The target was a Peptidase M15A C-terminal domain-containing protein from Phyllobacteriaceae.

Target sequence: MSTATTLATGVMICGLSVASLYANQAPEAHNPRGLQDLTPDFESKLEVAYTKQTDNVTTNCFPAQLGAVLATLHRRFGKRPVVTSGYRPRSGRSMHAKCKAADIRIPGVNPGQIARYARSLDGIGGVGTYCSTGIVHVDVGPRRDWHYCTRMKKVASLRP

Starting minibinder: QMDEDEIYSLVKGIFYQANGEDVEPDFGFDDFVSSIAEKNMSKKEVLKYLEKNFGFEFEDDDEQ

A model of the two together, with the target as the first chain:
């Protein structure tokens, strides 16, 4: 009857349900006090200054400088910027790949006005417009400005 | 000479015109733009590349 051995570990268990554990490795999983989970991550201040266009937009790595730019735009125009693109890990040398850039729009506000104002901000880096889309790029990298509005012909390829 | 953020803005705006709607960034599009940026192309060279590879045609661009 020695099997009672049981595993031993406490099977004496104390009772608590050791029950099924056994099939796998028992106990391991159940006590994770998320303890750990309580580390306070309450300071997501970045989310206060703007919203995300979709859940796929990643903004949690934005540095404080970029958050301050977005907050200043919020105060200036009276609406939170909507971030349409944040961290883009596949964009090579882009400031988005360094998590230092945001593409935004502010509902009802002309993108040219946003871009002109953003260029005046302390700590601003690049400011650019996406022609036709209403989006403005802001970053906290090197200072540079652009506006590219190349139009396609009405696709002659449509026709005949 | 355009940096990668500038190229991204140009190229995304062109594909927005071609498709009639916002093109949501995805890994393939981001990789494509990054590969163009690695070629150190001017704006005219980028437009010519897009003409060759996608059949796009562009008007003269007046940025006034």
């Amino acid at each position: 009857m020695s099997t009672a051995t049981t595993l031993a570990t406490g099977v004496m268990i104390c009772g608590l349900s050791v029950a099924s554990l056994y099939a796998n490795q028992a106990p391991e999983a159940h006590n994770p006090r998320g303890l750990q989970d309580l580390t306070p991550d309450f300071e997501s201040k970045l989310e206060v200054a703007y919203t995300k266009q979709t859940d796929n937009v990643t903004t949690n790595c934005f540095p404080a400088q970029l958050g301050a730019v977005l907050a200043t735009l919020h105060r200036r125009f009276g609406k939170r910027p909507v971030v349409t693109s944040g961290y883009r890990p596949r964009s090579g040398r882009s400031m988005h790949a360094k998590c230092k850039a945001a593409d935004i729009r502010i509902p009802g506000v002309n993108p040219g006005q946003i871009a002109r104002y953003a260029r005046s901000l302390d700590g601003i880096g690049g400011v650019g417009t996406y022609c036709s889309t209403g989006i403005v790029h802001v970053d906290v990298g090197p200072r540079r400005d652009w506006h590219y509005c190349t139009r396609m012909k009405k696709v002659a390829s449509l026709r005949p | 000479q355009m940096d990668e953020d500038e190229i991204y803005s140009l190229v995304k705006g062109i594909f927005y015109q071609a498709n009639g709607e916002d093109v949501e960034p995805d890994f393939g599009f981001d990789d494509f733009v990054s590969s163009i940026a690695e070629k150190n192309m001017s704006k005219k060279e980028v437009l010519k590349y897009l003409e060759k590879n996608f059949g796009f045609e562009f008007e003269d661009d007046d940025e006034q």

All structures and outcomes here were predicted by computer, and none was tested in the lab.

The first variant, Asp5→Lys + Ala37→Met + Glu38→Val, gave a large predicted loss. It could not be placed reliably on the target. The binder's Asp5 had sat against the target's His137 and Trp146, hydrogen bonding to Ser94 and the Met95 backbone and forming a salt bridge with Arg144. Putting a long, positive lysine there is the likeliest culprit, since binder residues 37 and 38 had only a backbone bond and a glancing contact with the target's Arg93.

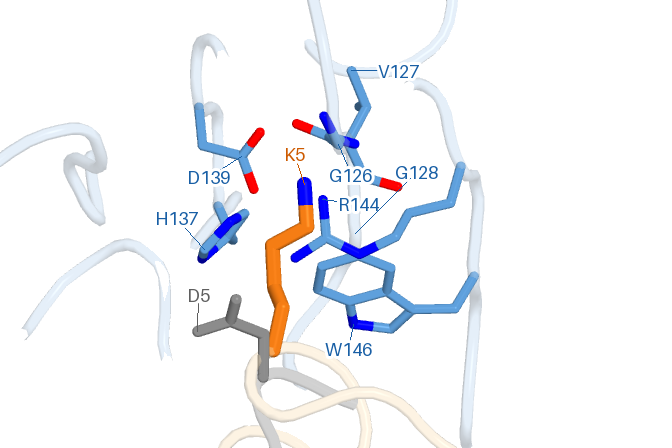
Asp5→Lys laid onto the earlier pose near target His137, Asp139, Arg144 and Trp146, with the old side chain gray, the new one orange and target residues blue. Throughout, dashed lines are the polar contacts of just the one model drawn; some don't hold up in repeat predictions, and the text doesn't count them.

With Met2→Leu + Lys12→Leu + Glu24→Asp, predicted affinity fell. In the binder's first helix, Lys12 had rested on the target's Tyr130, whereas leucine only grazed Thr133 and Ile135. Binder residue 2 kept its contact with the target's Tyr148, and residue 24 had no lasting partner either way. Leucine may fit position 12 poorly, though the edits were not separated.

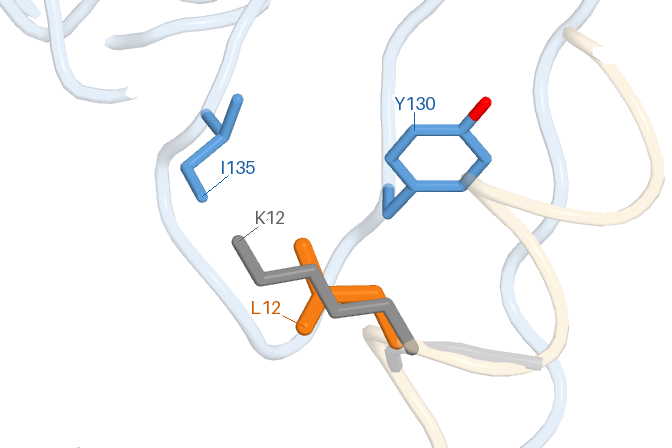
Lys12→Leu beside target Tyr130 and Ile135.

Glu57→Lys + Glu59→Ile was predicted to be tolerated, with no real change in rank, and was not kept. These binder loop residues held their backbone hydrogen bonds to the target's Lys153 and Arg151, and the isoleucine also lay against Arg151 and Met152. Pairing through the main chain probably explains why two negative charges could go.

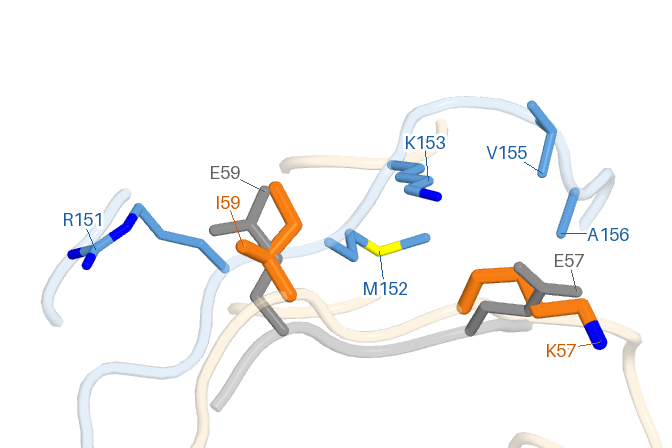
Glu57→Lys and Glu59→Ile along target Arg151, Met152 and Lys153.

Ser34→Gln + Glu57→Asp ranked worse. The binder's Asp57 kept the backbone bond and added a salt bridge to the target's Lys153, which did not save the variant. In the second helix, Ser34 had just skimmed the target's loop from Arg90 to Gly92, while glutamine pressed against Gly92. Crowding there is one possible cause.

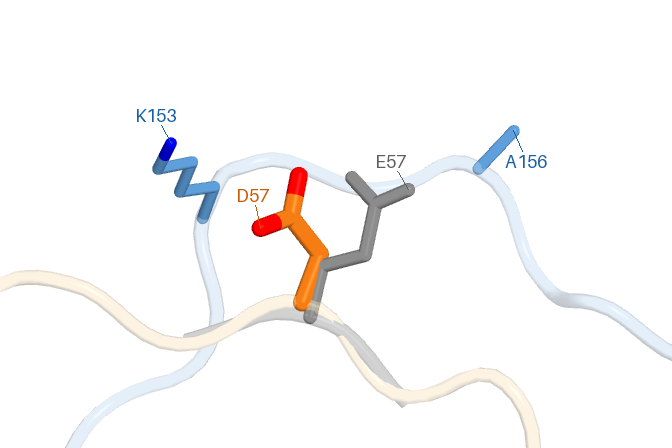
Glu57→Asp next to target Lys153 and Ala156.

On its own, Asp3→Asn was predicted to destabilize the complex severely. Asparagine still touched the target's Arg144, but the salt bridge was gone, and the binder's nearby Asp5 lost its hydrogen bond to the target's Ser94. Because aspartate and asparagine are so alike in shape, this points to a need for negative charge at this spot just before the first helix.

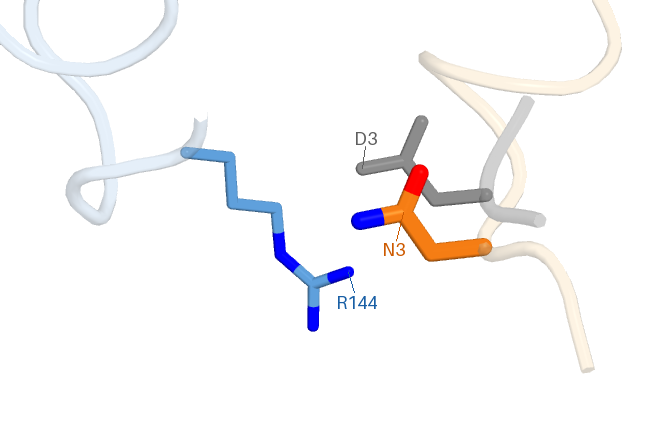
Asp3→Asn facing target Arg144.

Asp5→Glu + Glu6→Met + Gln17→Asn ranked far worse, and no dependable binding mode emerged. All three binder residues had been well engaged: Asp5 among the target's Ser94, His137 and Arg144, Glu6 against Trp146 and Tyr148, and Gln17 hydrogen bonded to the backbone of Thr150 and Met152. Glutamate may be too long for the first site and asparagine too short for the last, but the blame cannot be divided.

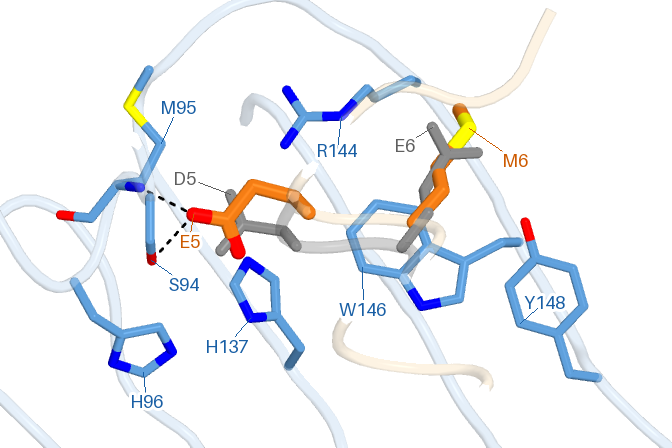
Asp5→Glu and Glu6→Met among target Ser94, His137, Arg144, Trp146 and Tyr148.

For Glu6→Asp + Asp22→Glu, predicted affinity dropped sharply. The binder's position on the target again became uncertain. Its Glu6 had stretched along the target's Trp146 and Tyr148 and hydrogen bonded to the tyrosine, while Asp22, in a loop, hardly reached the target's Thr133. Both edits preserved charge, so the shorter reach at position 6 is a reasonable suspect.

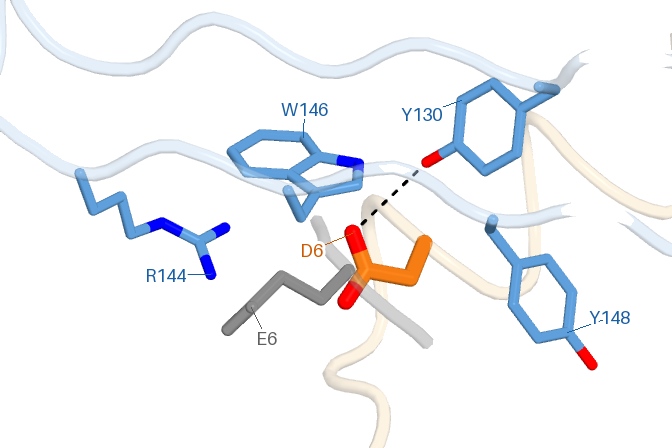
Glu6→Asp near target Arg144, Trp146 and Tyr148.

Tyr16→Phe + Asp30→Asn + Phe56→Val left the ranking about level and was set aside. The binder's Phe16 lay on the target's Ser132 and Thr133 as tyrosine had, suggesting that the hydroxyl was dispensable. Binder Val56 still met the target's Met152, while residue 30 moved off the target's Arg90. New contacts from the binder's Phe15 to the target's C-terminal tail brought no net benefit.

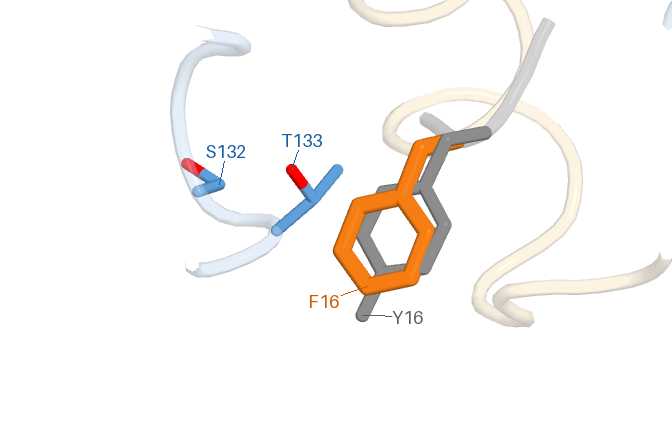
Tyr16→Phe against target Ser132 and Thr133.

Glu6→Gln + Pro25→Asn gave a predicted gain and became the best design so far. The binder's Gln6 stayed against the target's Trp146 and Tyr148 without the hydrogen bond to the tyrosine. Glutamine matches glutamate in length, so reach appears to matter more than charge here. Binder Asn25 only brushed the target's Asn56 and Arg88, and Asp62 gained hydrogen bonds to the target's Thr150. Either edit could have been responsible.

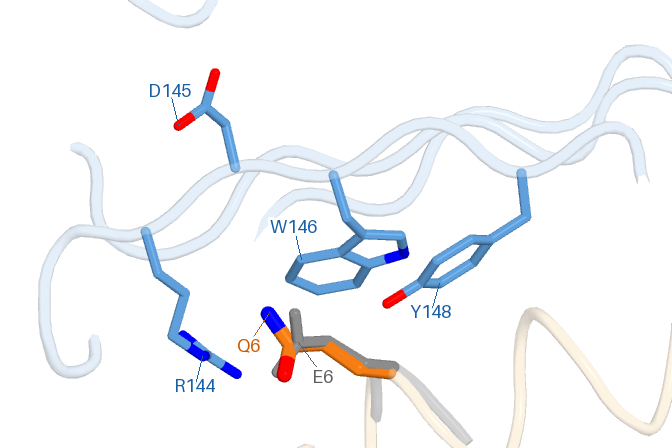
Glu6→Gln beside target Trp146 and Tyr148.

Added to that design, Lys12→Phe was predicted to be advantageous and was carried forward. The binder's lysine had by then been making only faint contact with the target's Tyr130 and Ile135, whereas phenylalanine settled against both and against Thr133. A broad, flat ring probably covers this partly hydrophobic patch better than either lysine or the smaller leucine tried earlier.

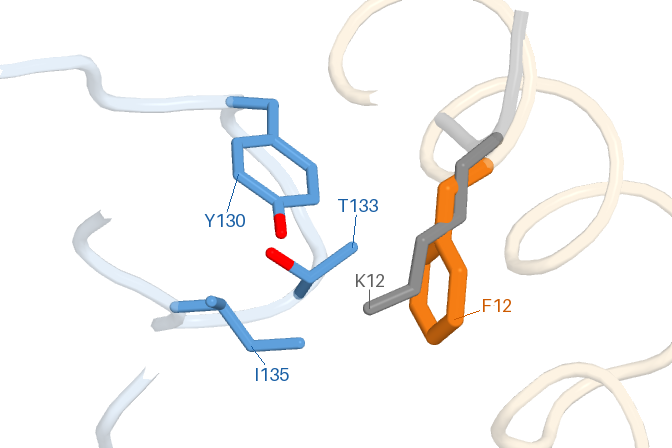
Lys12→Phe among target Tyr130, Thr133 and Ile135.

Phe27→Asp ranked about the same and was not adopted. The ring, in the binder's second helix, had lain on the target's Pro89 and Arg90, and aspartate kept only the Arg90 contact. A negative charge near arginine may have made up for the lost hydrophobic surface, although no salt bridge appeared.

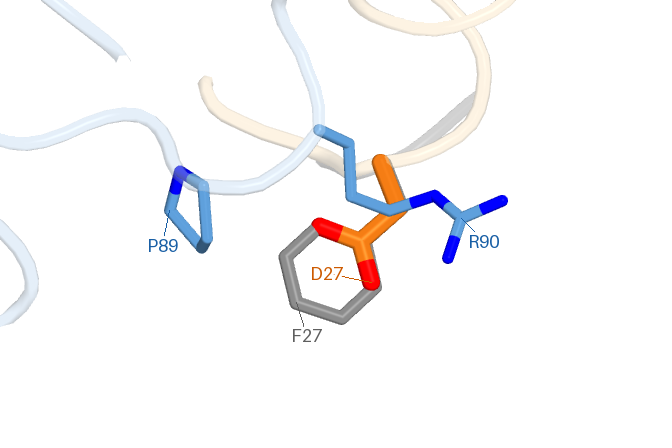
Phe27→Asp by target Pro89 and Arg90.

Glu24→Ser + Met41→Phe was predicted to be neutral, so the best design so far stood. The binder's Ser24 came only within grazing distance of the target's Gln53 and Thr84, and residue 41 had no stable contact before or after. With both loop positions at or beyond the rim of the interface, there was probably little to gain or lose.

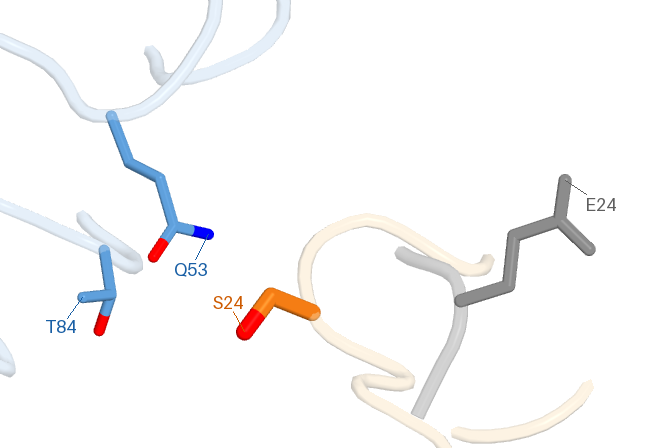
Glu24→Ser near target Gln53 and Thr84, with the old binder laid onto the new pose.

Predicted affinity rose with Ile7→Val + Phe27→Asp + Asp30→Gln, and all three edits were kept. The binder's Gln30 gave up aspartate's salt bridge to the target's Arg88, but lay along Arg88 and Arg90 and hydrogen bonded to the Arg90 backbone. Binder Glu24 also engaged the target's Thr84 and Ser85, while Phe12 slipped off Tyr130 and Ile135. Since Phe27→Asp alone had been neutral and residue 7 made no lasting target contact, the longer reach of Gln30 is a plausible but unproven explanation.

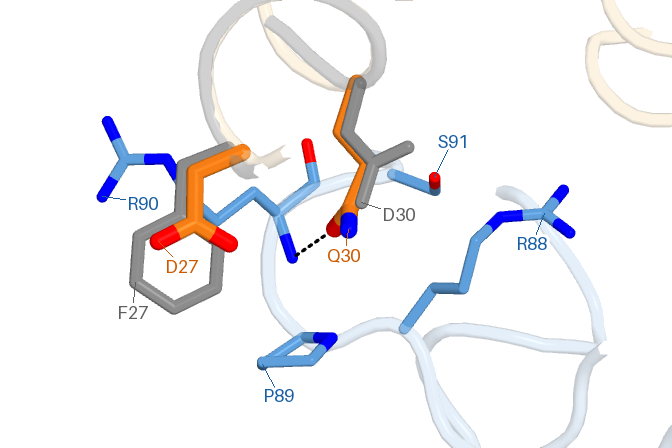
Asp30→Gln and Phe27→Asp along target Arg88, Pro89 and Arg90.

Gln30→Glu + Asp61→Lys was predicted to be highly damaging. The binder's Glu30 kept the same contacts as glutamine, but Lys61, near the binder's C-terminus, lost aspartate's hydrogen bonds to the target's Thr150 and found no other partner. A positive side chain may be unwelcome near this basic target loop. The binder's Glu24 also let go of the target's Thr84 and Ser85, so the cause may not have been purely local.

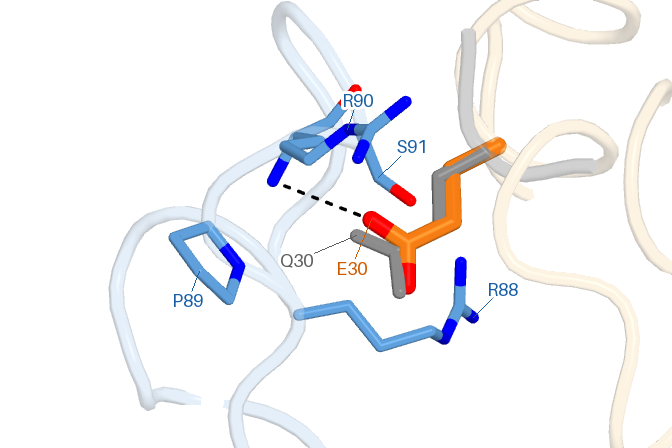
Gln30→Glu beside target Arg88 and Arg90.

Ile14→Thr made no real difference to the ranking and was dropped. Both side chains only skirted the target's Tyr130 and Met152 from the binder's first helix, which may be why a smaller, more polar residue cost nothing overall.

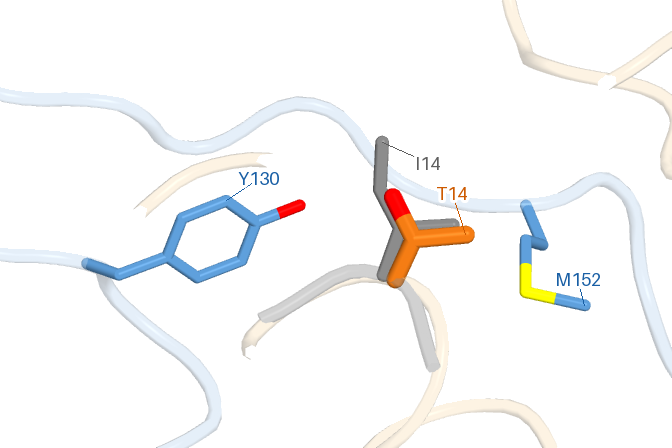
Ile14→Thr near target Tyr130 and Met152.

Asp31→Arg + Asp61→Gln was predicted to be tolerated, ranking about level, and was not retained. At binder position 31, a salt bridge with the target's Arg90 gave way to contact between like charges. Binder Gln61 traded the bonds to the target's Thr150 for one to the Cys149 backbone. Neither aspartate therefore looked essential, and glutamine may have fared better than lysine at 61 because it still bonded to this loop.

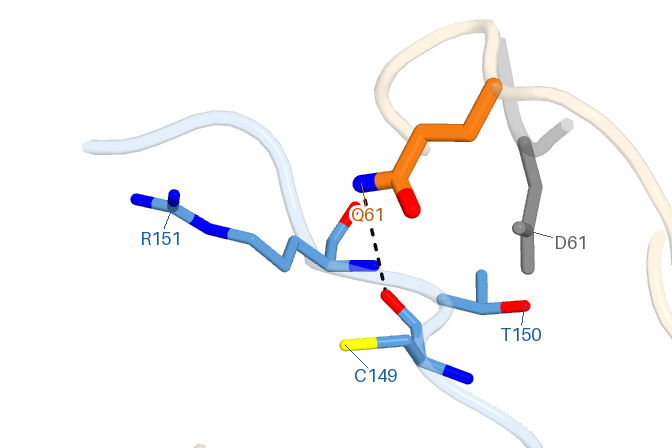
Asp61→Gln near target Cys149, Thr150 and Arg151, with the old binder laid onto the new pose.

With Glu38→Gln, predicted affinity held steady and the best design so far was unchanged. The glutamate, in the binder's second helix, had only a marginal contact with the target's Arg93, and glutamine had none that lasted. Unlike the charge on the binder's Asp3, this one had not been part of a salt bridge, which likely made it expendable.

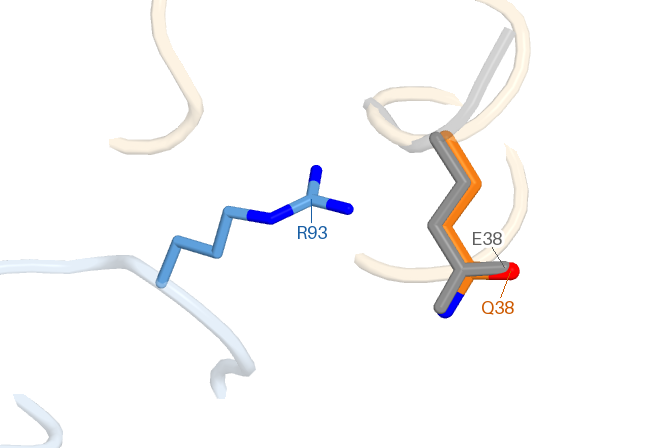
Glu38→Gln near target Arg93.

Ser34→Tyr caused a large predicted loss. Where the binder's serine had skimmed the target's Arg90, Ser91 and Gly92, tyrosine bore directly on Gly92, as glutamine had earlier. The contacts do not show a clash, but both enlargements appearing in poorer variants suggests there is little room between the second helix and this loop.

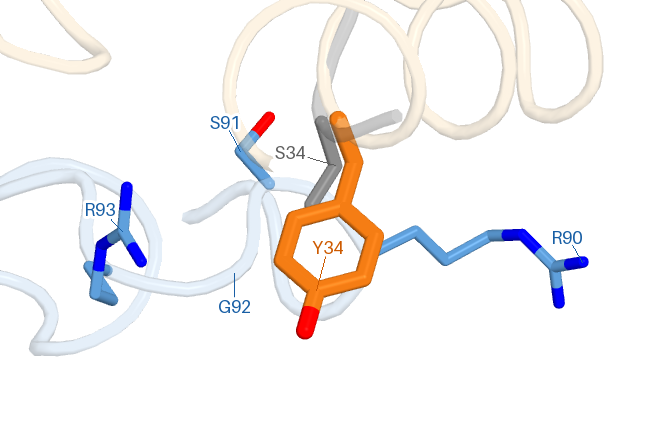
Ser34→Tyr against the target loop from Arg90 to Arg93.

The best design overall carried Glu6→Gln + Ile7→Val + Lys12→Phe + Pro25→Asn + Phe27→Asp + Asp30→Gln. It ranked far better than the starting binder, and its interface was predicted with confidence.

Final sequence: QMDEDQVYSLVFGIFYQANGEDVENDDGFQDFVSSIAEKNMSKKEVLKYLEKNFGFEFEDDDEQ

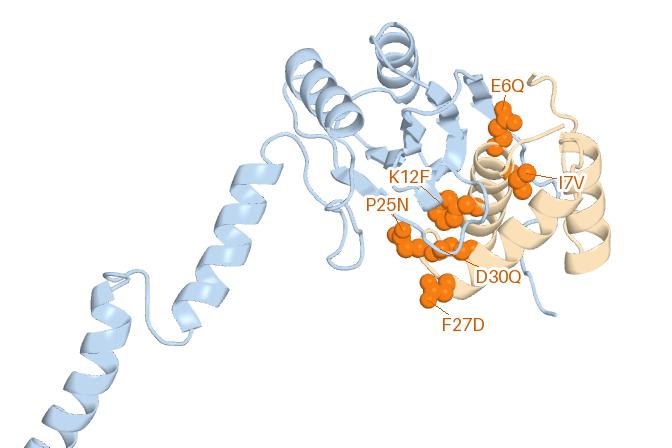
The final complex, with the target pale blue, the binder pale orange and the side chains that differ from the start as orange spheres.

The predictions favor a binder anchored by the start of its first helix. Asp3 supplies negative charge to the target's Arg144, and Asp5 fits among the target's Ser94, His137 and Trp146 while also pairing with Arg144. Binder position 6 appears to need a side chain of glutamine's length against the target's Trp146 and Tyr148, with no charge required. Further along, aromatic rings at binder positions 12 and 16 suit the surface around the target's Thr133, and Gln17 bonds to the backbone of the target's Thr150 and Met152.

On the second helix, the predictions favor a small residue at 34, and the best design had glutamine at 30 reaching the target's Arg90 backbone. The binder's C-terminal loop pairs with the target's Arg151 and Lys153 through its main chain, leaving freedom at 57 and 59, while 61 seems to prefer a side chain that can hydrogen bond near the target's Thr150.

The clearest things to avoid, by these predictions, are neutralizing the binder's Asp3 and putting a bulky residue at 34. Replacing Asp5, shortening residue 6 and placing lysine at 61 also look risky, though each was seen only alongside other edits.